# Mutating a minibinder against a cupin domain-containing protein

The target is a cupin domain-containing protein from Pseudomonadota.

Target sequence: MSATAPKLAEVFAVLNPDLSVSTVPVTPSIYTDLDTNFDHFKGRVLISEYAFATDWPTWERHPAGDEVVVLLAGRVEMVLRTAEGDASICLDQPGKYVVVPAGTWHTAKTSVPTRMLFVTPGEGTENRTEL

Starting binder sequence: QFDDEEAIKRARAFILGLLKELDENGEEVSVDNIRKILSKNISFNRASSAIKALLKENDELKDFDFSGDDAFELIFALAEELRNQ

The two are predicted to dock like this:
């Protein structure tokens, strides 16, 4: 283990079913590594930091549990599809967060550089262009 | 502020990993097969900025919206280019 504390954007954490943590270096292959290396995220939670500056291309959901999304910088509109319709939740100050309930279709919209921390139950994740 | 060079490296690696998965599954490179894989990918939406950075380097693709079903067509186009390098 390194003597220095890594930045979350450089090393992700995976919470395993036994509550131990595996660390995942963010290399150019990170997206493929996450998809292939953690038993399809059975019983696992990804703790990650991502940056983006434009709307997400699809809707996403995580049936295995609730997701926490924390704004670190910038501004984002989180759109959650509920039984009553779409709910928009604006995160506009660092530290604001939203809990996305298990199985809830959601997407993110922004037009500025934005960084977010995600706590994501990964098992059964789905992406769709239309609901 | 994000480094476009690093984002482009991540996007290239993402698409090369997709090509590897298609090959290992014995599947052809097609929009439908890409959609099937990416519909289950935990990172797909979160890689969007990296993929957009790679699209900006492509004079034929940079003006298309990376959203909805067009996103998969654009990834297919990038995959074909990387496959031919």
């Amino acid at each position: 283990m390194s003597a220095t504390a890594p930045k979350l954007a450089e090393v992700f954490a995976v919470l395993n079913p036994d509550l131990s943590v595996s660390t995942v270096p963010v290399t150019p292959s990170i997206y493929t590594d996450l998809d292939t290396n953690f038993d399809h995220f059975k019983g696992r939670v990804l703790i990650s930091e991502y940056a983006f500056a434009t709307d997400w291309p699809t809707w996403e959901r995580h049936p295995a549990g609730d997701e926490v999304v924390v704004l670190l910088a910038g501004r984002v509109e989180m759109v959650l599809r509920t039984a009553e319709g779409d709910a928009s939740i604006c995160l506009d100050q660092p530290g604001k967060y939203v809990v996305v309930p298990a199985g809830t279709w959601h997407t993110a919209k922004t037009s500025v550089p934005t960084r977010m921390l995600f706590v994501t139950p990964g098992e059964g994740t789905e992406n769709r262009t239309e609901l | 502020q994000f480094d476009d060079e690093e984002a482009i490296k991540r996007a290239r690696a993402f698409i090369l990993g997709l090509l590897k998965e298609l090959d290992e599954n014995g599947e052809e490179v097609s929009v439908d097969n890409i959609r099937k894989i990416l519909s289950k990918n935990i990172s797909f939406n979160r890689a969007s900025s990296a993929i957009k950075a790679l699209l900006k380097e492509n004079d034929e693709l940079k003006d298309f919206d990376f959203s909805g079903d067009d996103a998969f067509e654009l990834i297919f186009a990038l995959a074909e280019e990387l496959r031919n390098q």

Every structure and binding effect described here is computed, and none is measured.

## K to G at position 40 and F to M at position 66

Changing the binder's K to G at position 40 and F to M at position 66 gives a far poorer predicted binder, so the starting design remains the incumbent, the best so far. K40, in helix 2, only grazes target T125 and N127, while F66, in a loop, rests against target P57. The variant cannot be placed reliably on the target. Glycine may loosen the helix, and methionine lacks a ring to lay against proline, but the two effects cannot be separated.

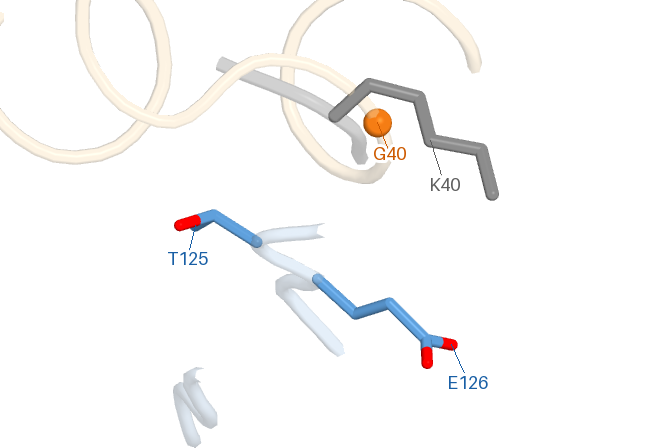
K to G at position 40 near target T125 and E126, with the variant overlaid on the earlier pose, the old side chain gray, the new one orange and target residues blue. Each close-up shows one of several predicted models, with close polar atoms joined by dashes; the text goes by what most predictions agree on, which may be fewer bonds.

## R to L at position 46

Mutating R to L at position 46 has a strongly negative predicted effect. From binder helix 3, R46 lies against target Y50 and F118, forms salt bridges with E60 and E67, and hydrogen-bonds to T120. Leucine keeps both aromatic neighbours and adds target W56, but makes none of the polar interactions. Hydrophobic contact alone seems a poor substitute where two target carboxylates need a partner.

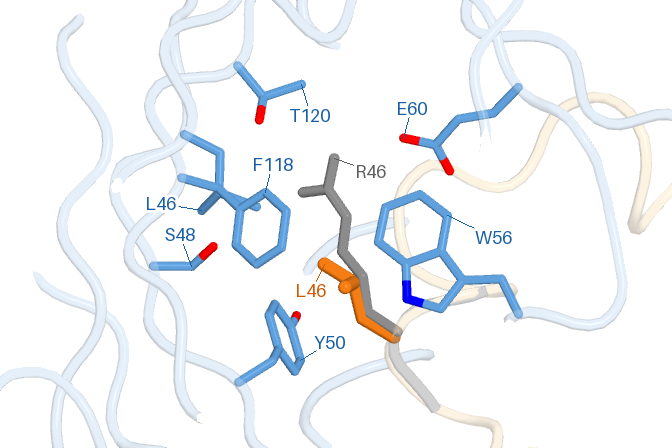
R to L at position 46 among target Y50, W56, E60, F118 and T120.

## N to Y at position 41 and S to M at position 49

The variant with N to Y at position 41 and S to M at position 49 ranks far worse. In the incumbent, N41 makes a backbone hydrogen bond to target N127, and S49 touches target F52 while bonding to the backbone of A53. No dependable binding mode emerges for the variant. Both replacements are larger and methionine has no hydroxyl, so crowding or a lost hydrogen bond may contribute.

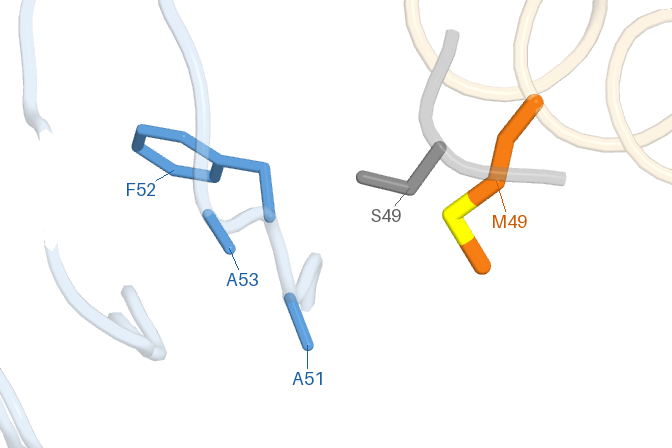
S to M at position 49 beside target A51, F52 and A53.

## R to A at position 46

With R to A at position 46, predicted binding is greatly reduced. The binder's placement becomes uncertain, and a methyl group offers neither arginine's reach toward target Y50 and F118 nor its charge for E60 and E67. Together with the leucine result, this suggests that binder R46 is an anchor.

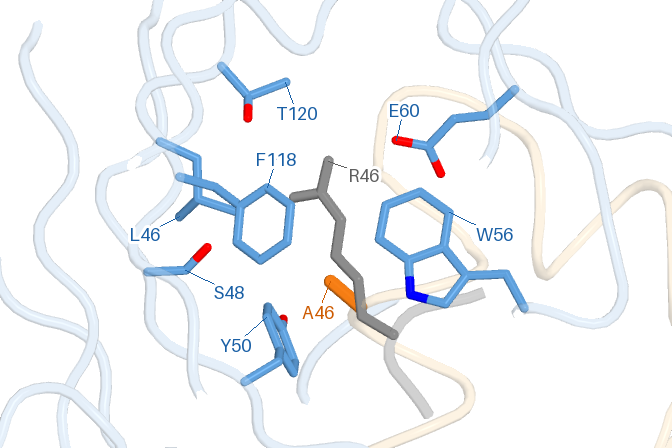
R to A at position 46, surrounded by target Y50, W56, E60, F118 and T120.

## N to W at position 45

A binder carrying N to W at position 45 is predicted to bind far more weakly. Its original N45 nestles against target W56 and T58, hydrogen-bonding to E60 and to both the backbone and side chain of T58. With tryptophan, the modelled complex is too uncertain to interpret. The bulky indole probably cannot fit this space or reproduce the network of a small amide that both donates and accepts hydrogen bonds.

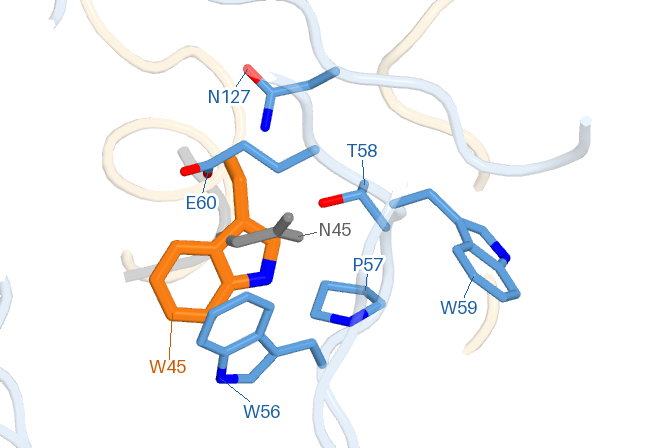
N to W at position 45 near target W56, P57, T58 and E60.

## N to T at position 41 and F to V at position 72

Pairing N to T at position 41 with F to V at position 72 sharply reduces predicted binding. The incumbent's N41 bonds through its backbone to target N127, and its F72, in helix 4, leans on target T129. The variant has no trustworthy pose. Branched threonine might reshape the loop, and valine might fall short of target T129, but neither mutation is tested alone.

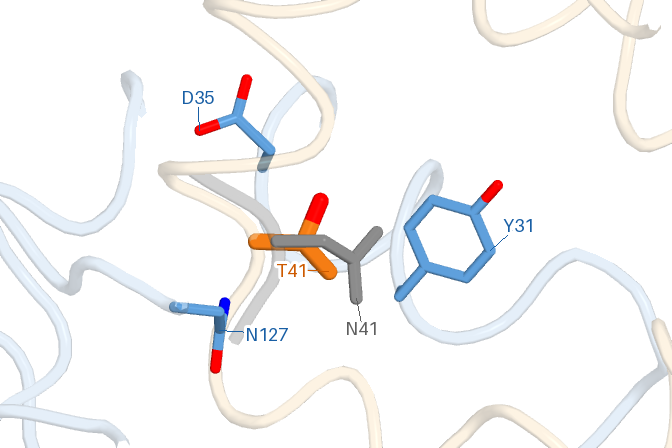
N to T at position 41 with target Y31, D35 and N127.

## S to F at position 49 and F to Q at position 72

The predicted effect of S to F at position 49 with F to Q at position 72 is strongly negative. Binder F49 spreads over target Y50, F52 and T54 through P57, but gives up serine's bond to the A53 backbone. Binder Q72 hardly reaches target T129, and binder R46 loses its hydrogen bond to target T120. A broader contact patch apparently does not repay the loss of these specific interactions.

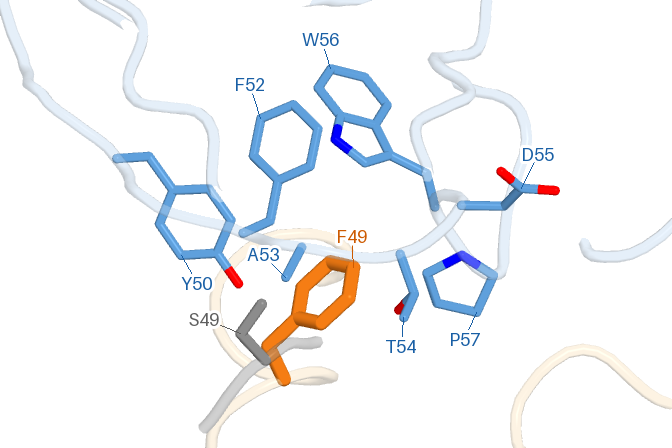
S to F at position 49 against target Y50 and F52 through P57.

## F to V at position 66

On its own, F to V at position 66 ranks far worse. Valine only brushes target P57, which the phenylalanine ring covered. Binder F44 also loses contact with that proline, and binder D69 no longer sits against target T129. The large ring may therefore support neighbouring contacts as well as its own.

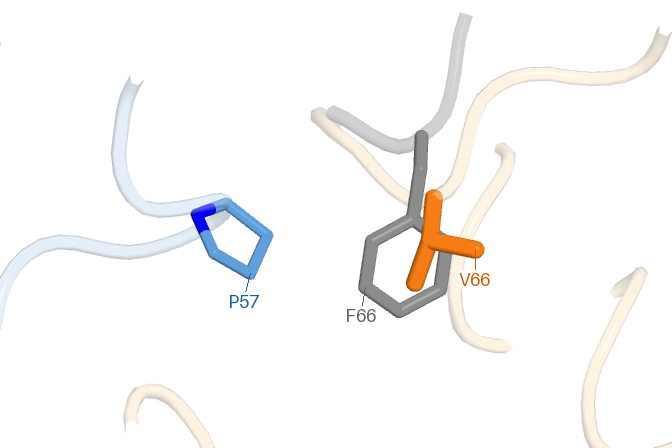
F to V at position 66 next to target P57.

## A to N at position 47 and D to E at position 69

With A to N at position 47 and D to E at position 69, predicted binding is improved, and this variant becomes the incumbent. Binder N47 hydrogen-bonds to target Y31, where alanine made only nonpolar contact. Binder E69 keeps the hydrogen bond to target T129 without aspartate's close approach to the negatively charged E130. Elsewhere, binder F2 gains contact with target F52 and P113. The new bond, reduced repulsion or both could explain the gain.

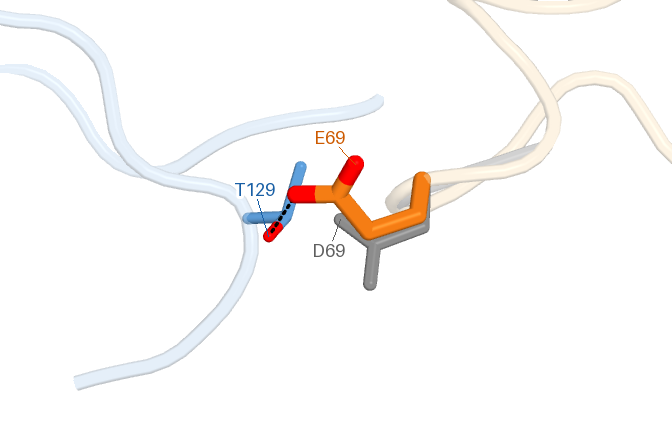
D to E at position 69 beside target T129.

## R to E at position 46 and F to Y at position 66

Introducing R to E at position 46 and F to Y at position 66 makes a far poorer predicted binder. The pose changes: binder E46 now lies by target A9 and the like-charged E10, and binder Y66 lacks even the light touch that F66 has on target P57 in the incumbent. Repulsion from target E60 and E67 plausibly drives glutamate out of arginine's site, although the tyrosine may contribute too.

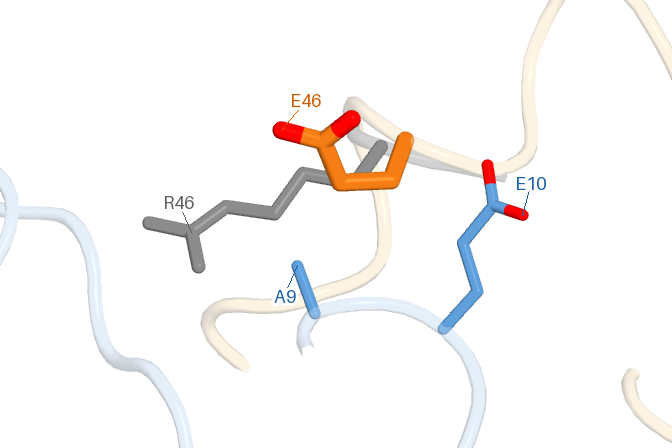
R to E at position 46 near target A9 and E10, with the old binder overlaid on the new pose.

## K to M at position 20

The mutation K to M at position 20 has a positive predicted effect and joins N47 and E69 in the incumbent. Lysine, in helix 1, scarcely meets target T32, whereas methionine settles against target S29. Binder L16 also gains contact with target P28, although binder S43 loses a hydrogen bond to target Y50. An uncharged, flexible side chain may help this helix lie along the target loop.

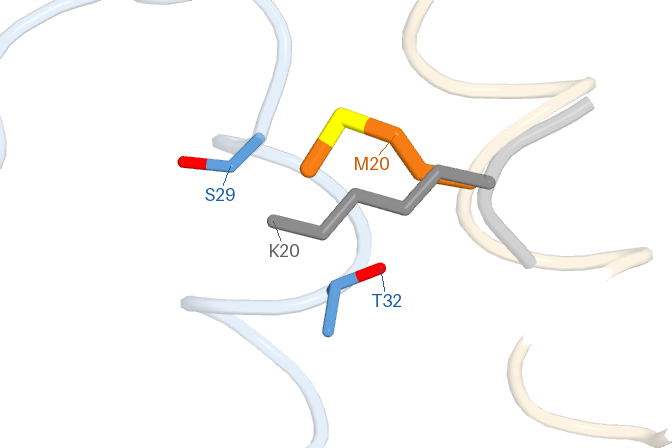
K to M at position 20 with target S29 and T32.

## E to A at position 6 and L to E at position 16

Combining E to A at position 6 with L to E at position 16 greatly reduces predicted binding. Binder position 6 makes no lasting contact with the target in either form. L16 rests on target P28, which glutamate only skims. A carboxylate is a poor match for proline's nonpolar ring, making this the likelier cause, though it is not isolated.

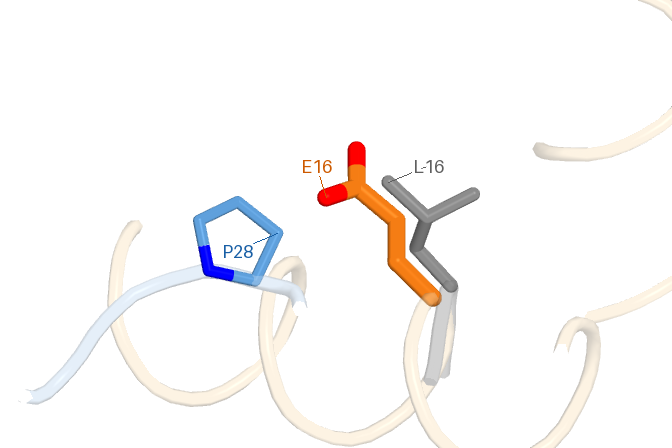
L to E at position 16 next to target P28.

## D to E at position 23 and F to Y at position 76

The variant with D to E at position 23 and F to Y at position 76 ranks far worse. Neither position engages the target consistently, before or after. Binder L16 nevertheless loses target P28, and binder S43 switches its hydrogen bond from target Y31 to Y50. The effect may be indirect, since contacts at the mutated sites do not explain it.

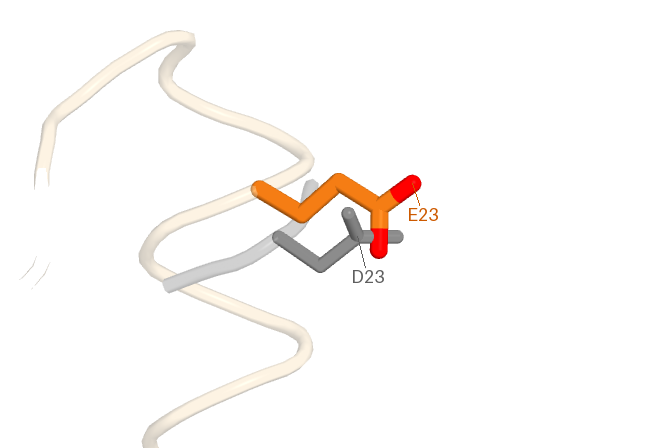
D to E at position 23, with no target residue near enough to show.

## E to A at position 24 and S to G at position 43

After E to A at position 24 and S to G at position 43, the design is predicted to bind much more weakly. Binder E24 has only a glancing contact with target T32 to lose. Binder S43 touches target Y31 and Y50 and hydrogen-bonds to Y31, whereas glycine retains just a faint contact with Y50. Binder I42 and K52 also part from target T120 and T54, respectively. These losses may matter, but cannot be assigned to either mutation.

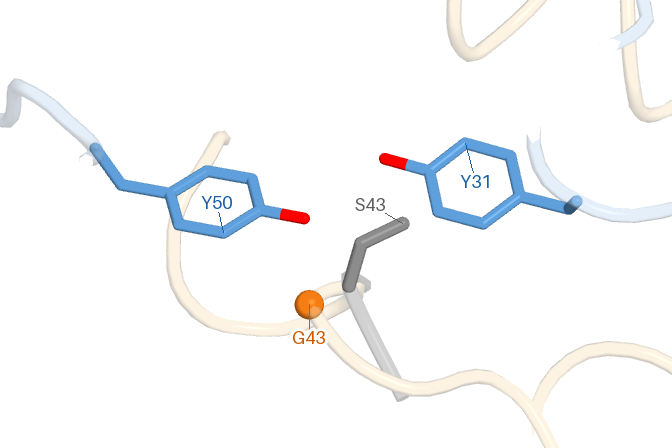
S to G at position 43 near target Y31 and Y50.

## K to S at position 52

Predicted binding is much reduced by K to S at position 52. Lysine extends from helix 3 to lie against target T54, which serine can hardly reach. Farther away, binder F2 loses target A51 and P113. With no salt bridge involved, lysine's length may be what matters here.

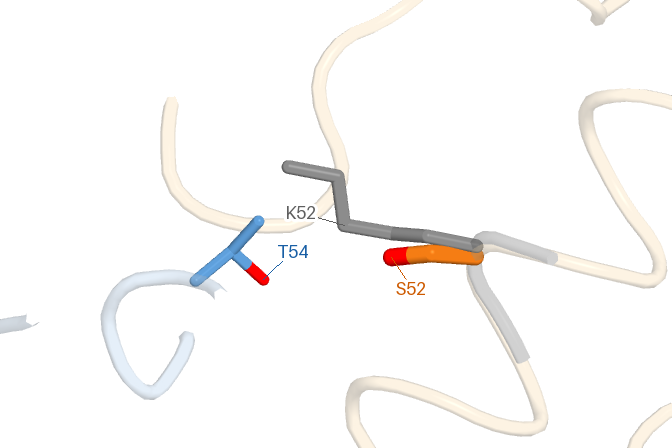
K to S at position 52 beside target T54.

## D to E at position 23 and S to G at position 43

Together, D to E at position 23 and S to G at position 43 give a better predicted binder, and both enter the incumbent. Binder E23 still stays clear of the target, and G43 gives up serine's hydrogen bond, only brushing target Y31 and Y50. However, binder N41 now reaches target Y31, and binder I42 adds target H62 and T125. Glycine may let the adjacent loop settle closer. Yet each mutation has already appeared in a much poorer variant with a different partner, so neither can be called favorable by itself.

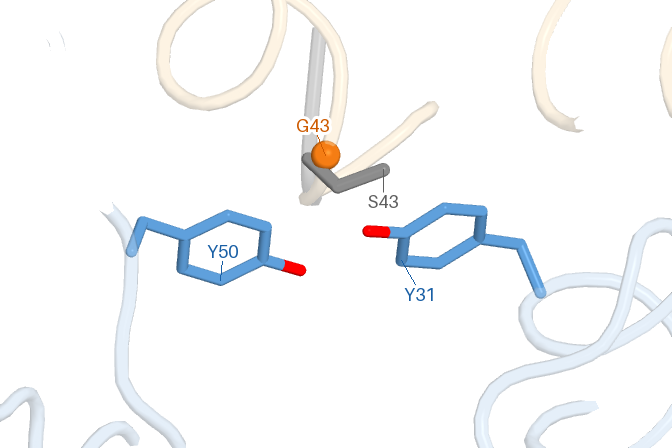
S to G at position 43, shown with target Y31 and Y50.

## G to A at position 43 and N to A at position 47

Making G to A at position 43 and N to A at position 47 has a strongly negative predicted effect, and the incumbent stays. Both alanines touch target Y31, but the hydrogen bond from binder N47 disappears, as does binder N41's contact with that tyrosine. Helix 1 contacts shift too, with binder R10 losing its bond to the target A51 backbone. The missing amide, the added methyl at position 43 or both may be responsible.

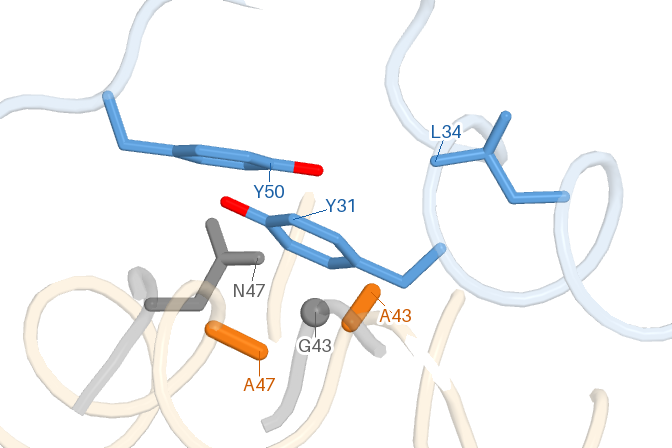
G to A at position 43 and N to A at position 47 near target Y31, L34 and Y50.

## The final design and what the target wants

The best design overall ranks far better than the start. It carries K to M at position 20, D to E at position 23, S to G at position 43, A to N at position 47 and D to E at position 69.

Final binder sequence: QFDDEEAIKRARAFILGLLMELEENGEEVSVDNIRKILSKNIGFNRNSSAIKALLKENDELKDFDFSGEDAFELIFALAEELRNQ

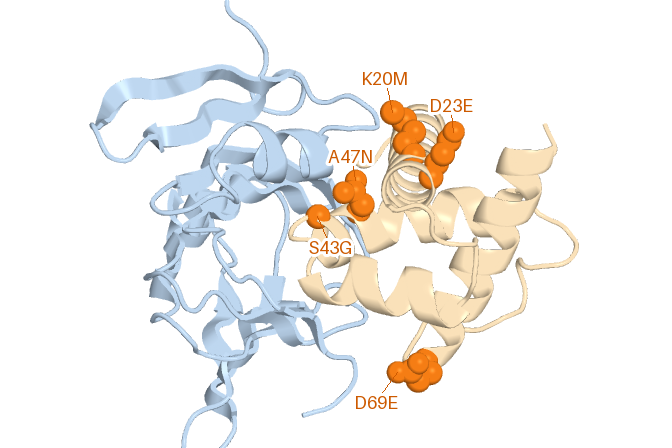
The whole final complex, with the target pale blue, the binder pale orange and side chains that differ from the start as orange spheres.

The predictions favor an interface centred on binder helix 3. Position 46 needs a long, positive side chain to pass target Y50 and F118 and pair with E60 and E67. Small amides suit position 45, against target T58 and E60, and apparently position 47, against target Y31. The favored design keeps a small hydroxyl at 49 for the target backbone and a long side chain at 52 for target T54.

Around this core, the predictions favor phenylalanine at binder position 66 for target P57, and nonpolar side chains at 16 and 20 near target P28 and S29. Binder E69 and F72 meet target T129, while the backbone of binder L38, S39 and N41 holds target N127. Glycine at 43 is favored only in combination with E23.

The predictions argue against removing or reversing the charge at binder position 46, adding bulk at 45, and shortening 52 or 66. Paired mutations also caution against bulk at 49, charge at 16 and replacing N41 or F72. Even conservative changes away from the interface can carry a large predicted cost.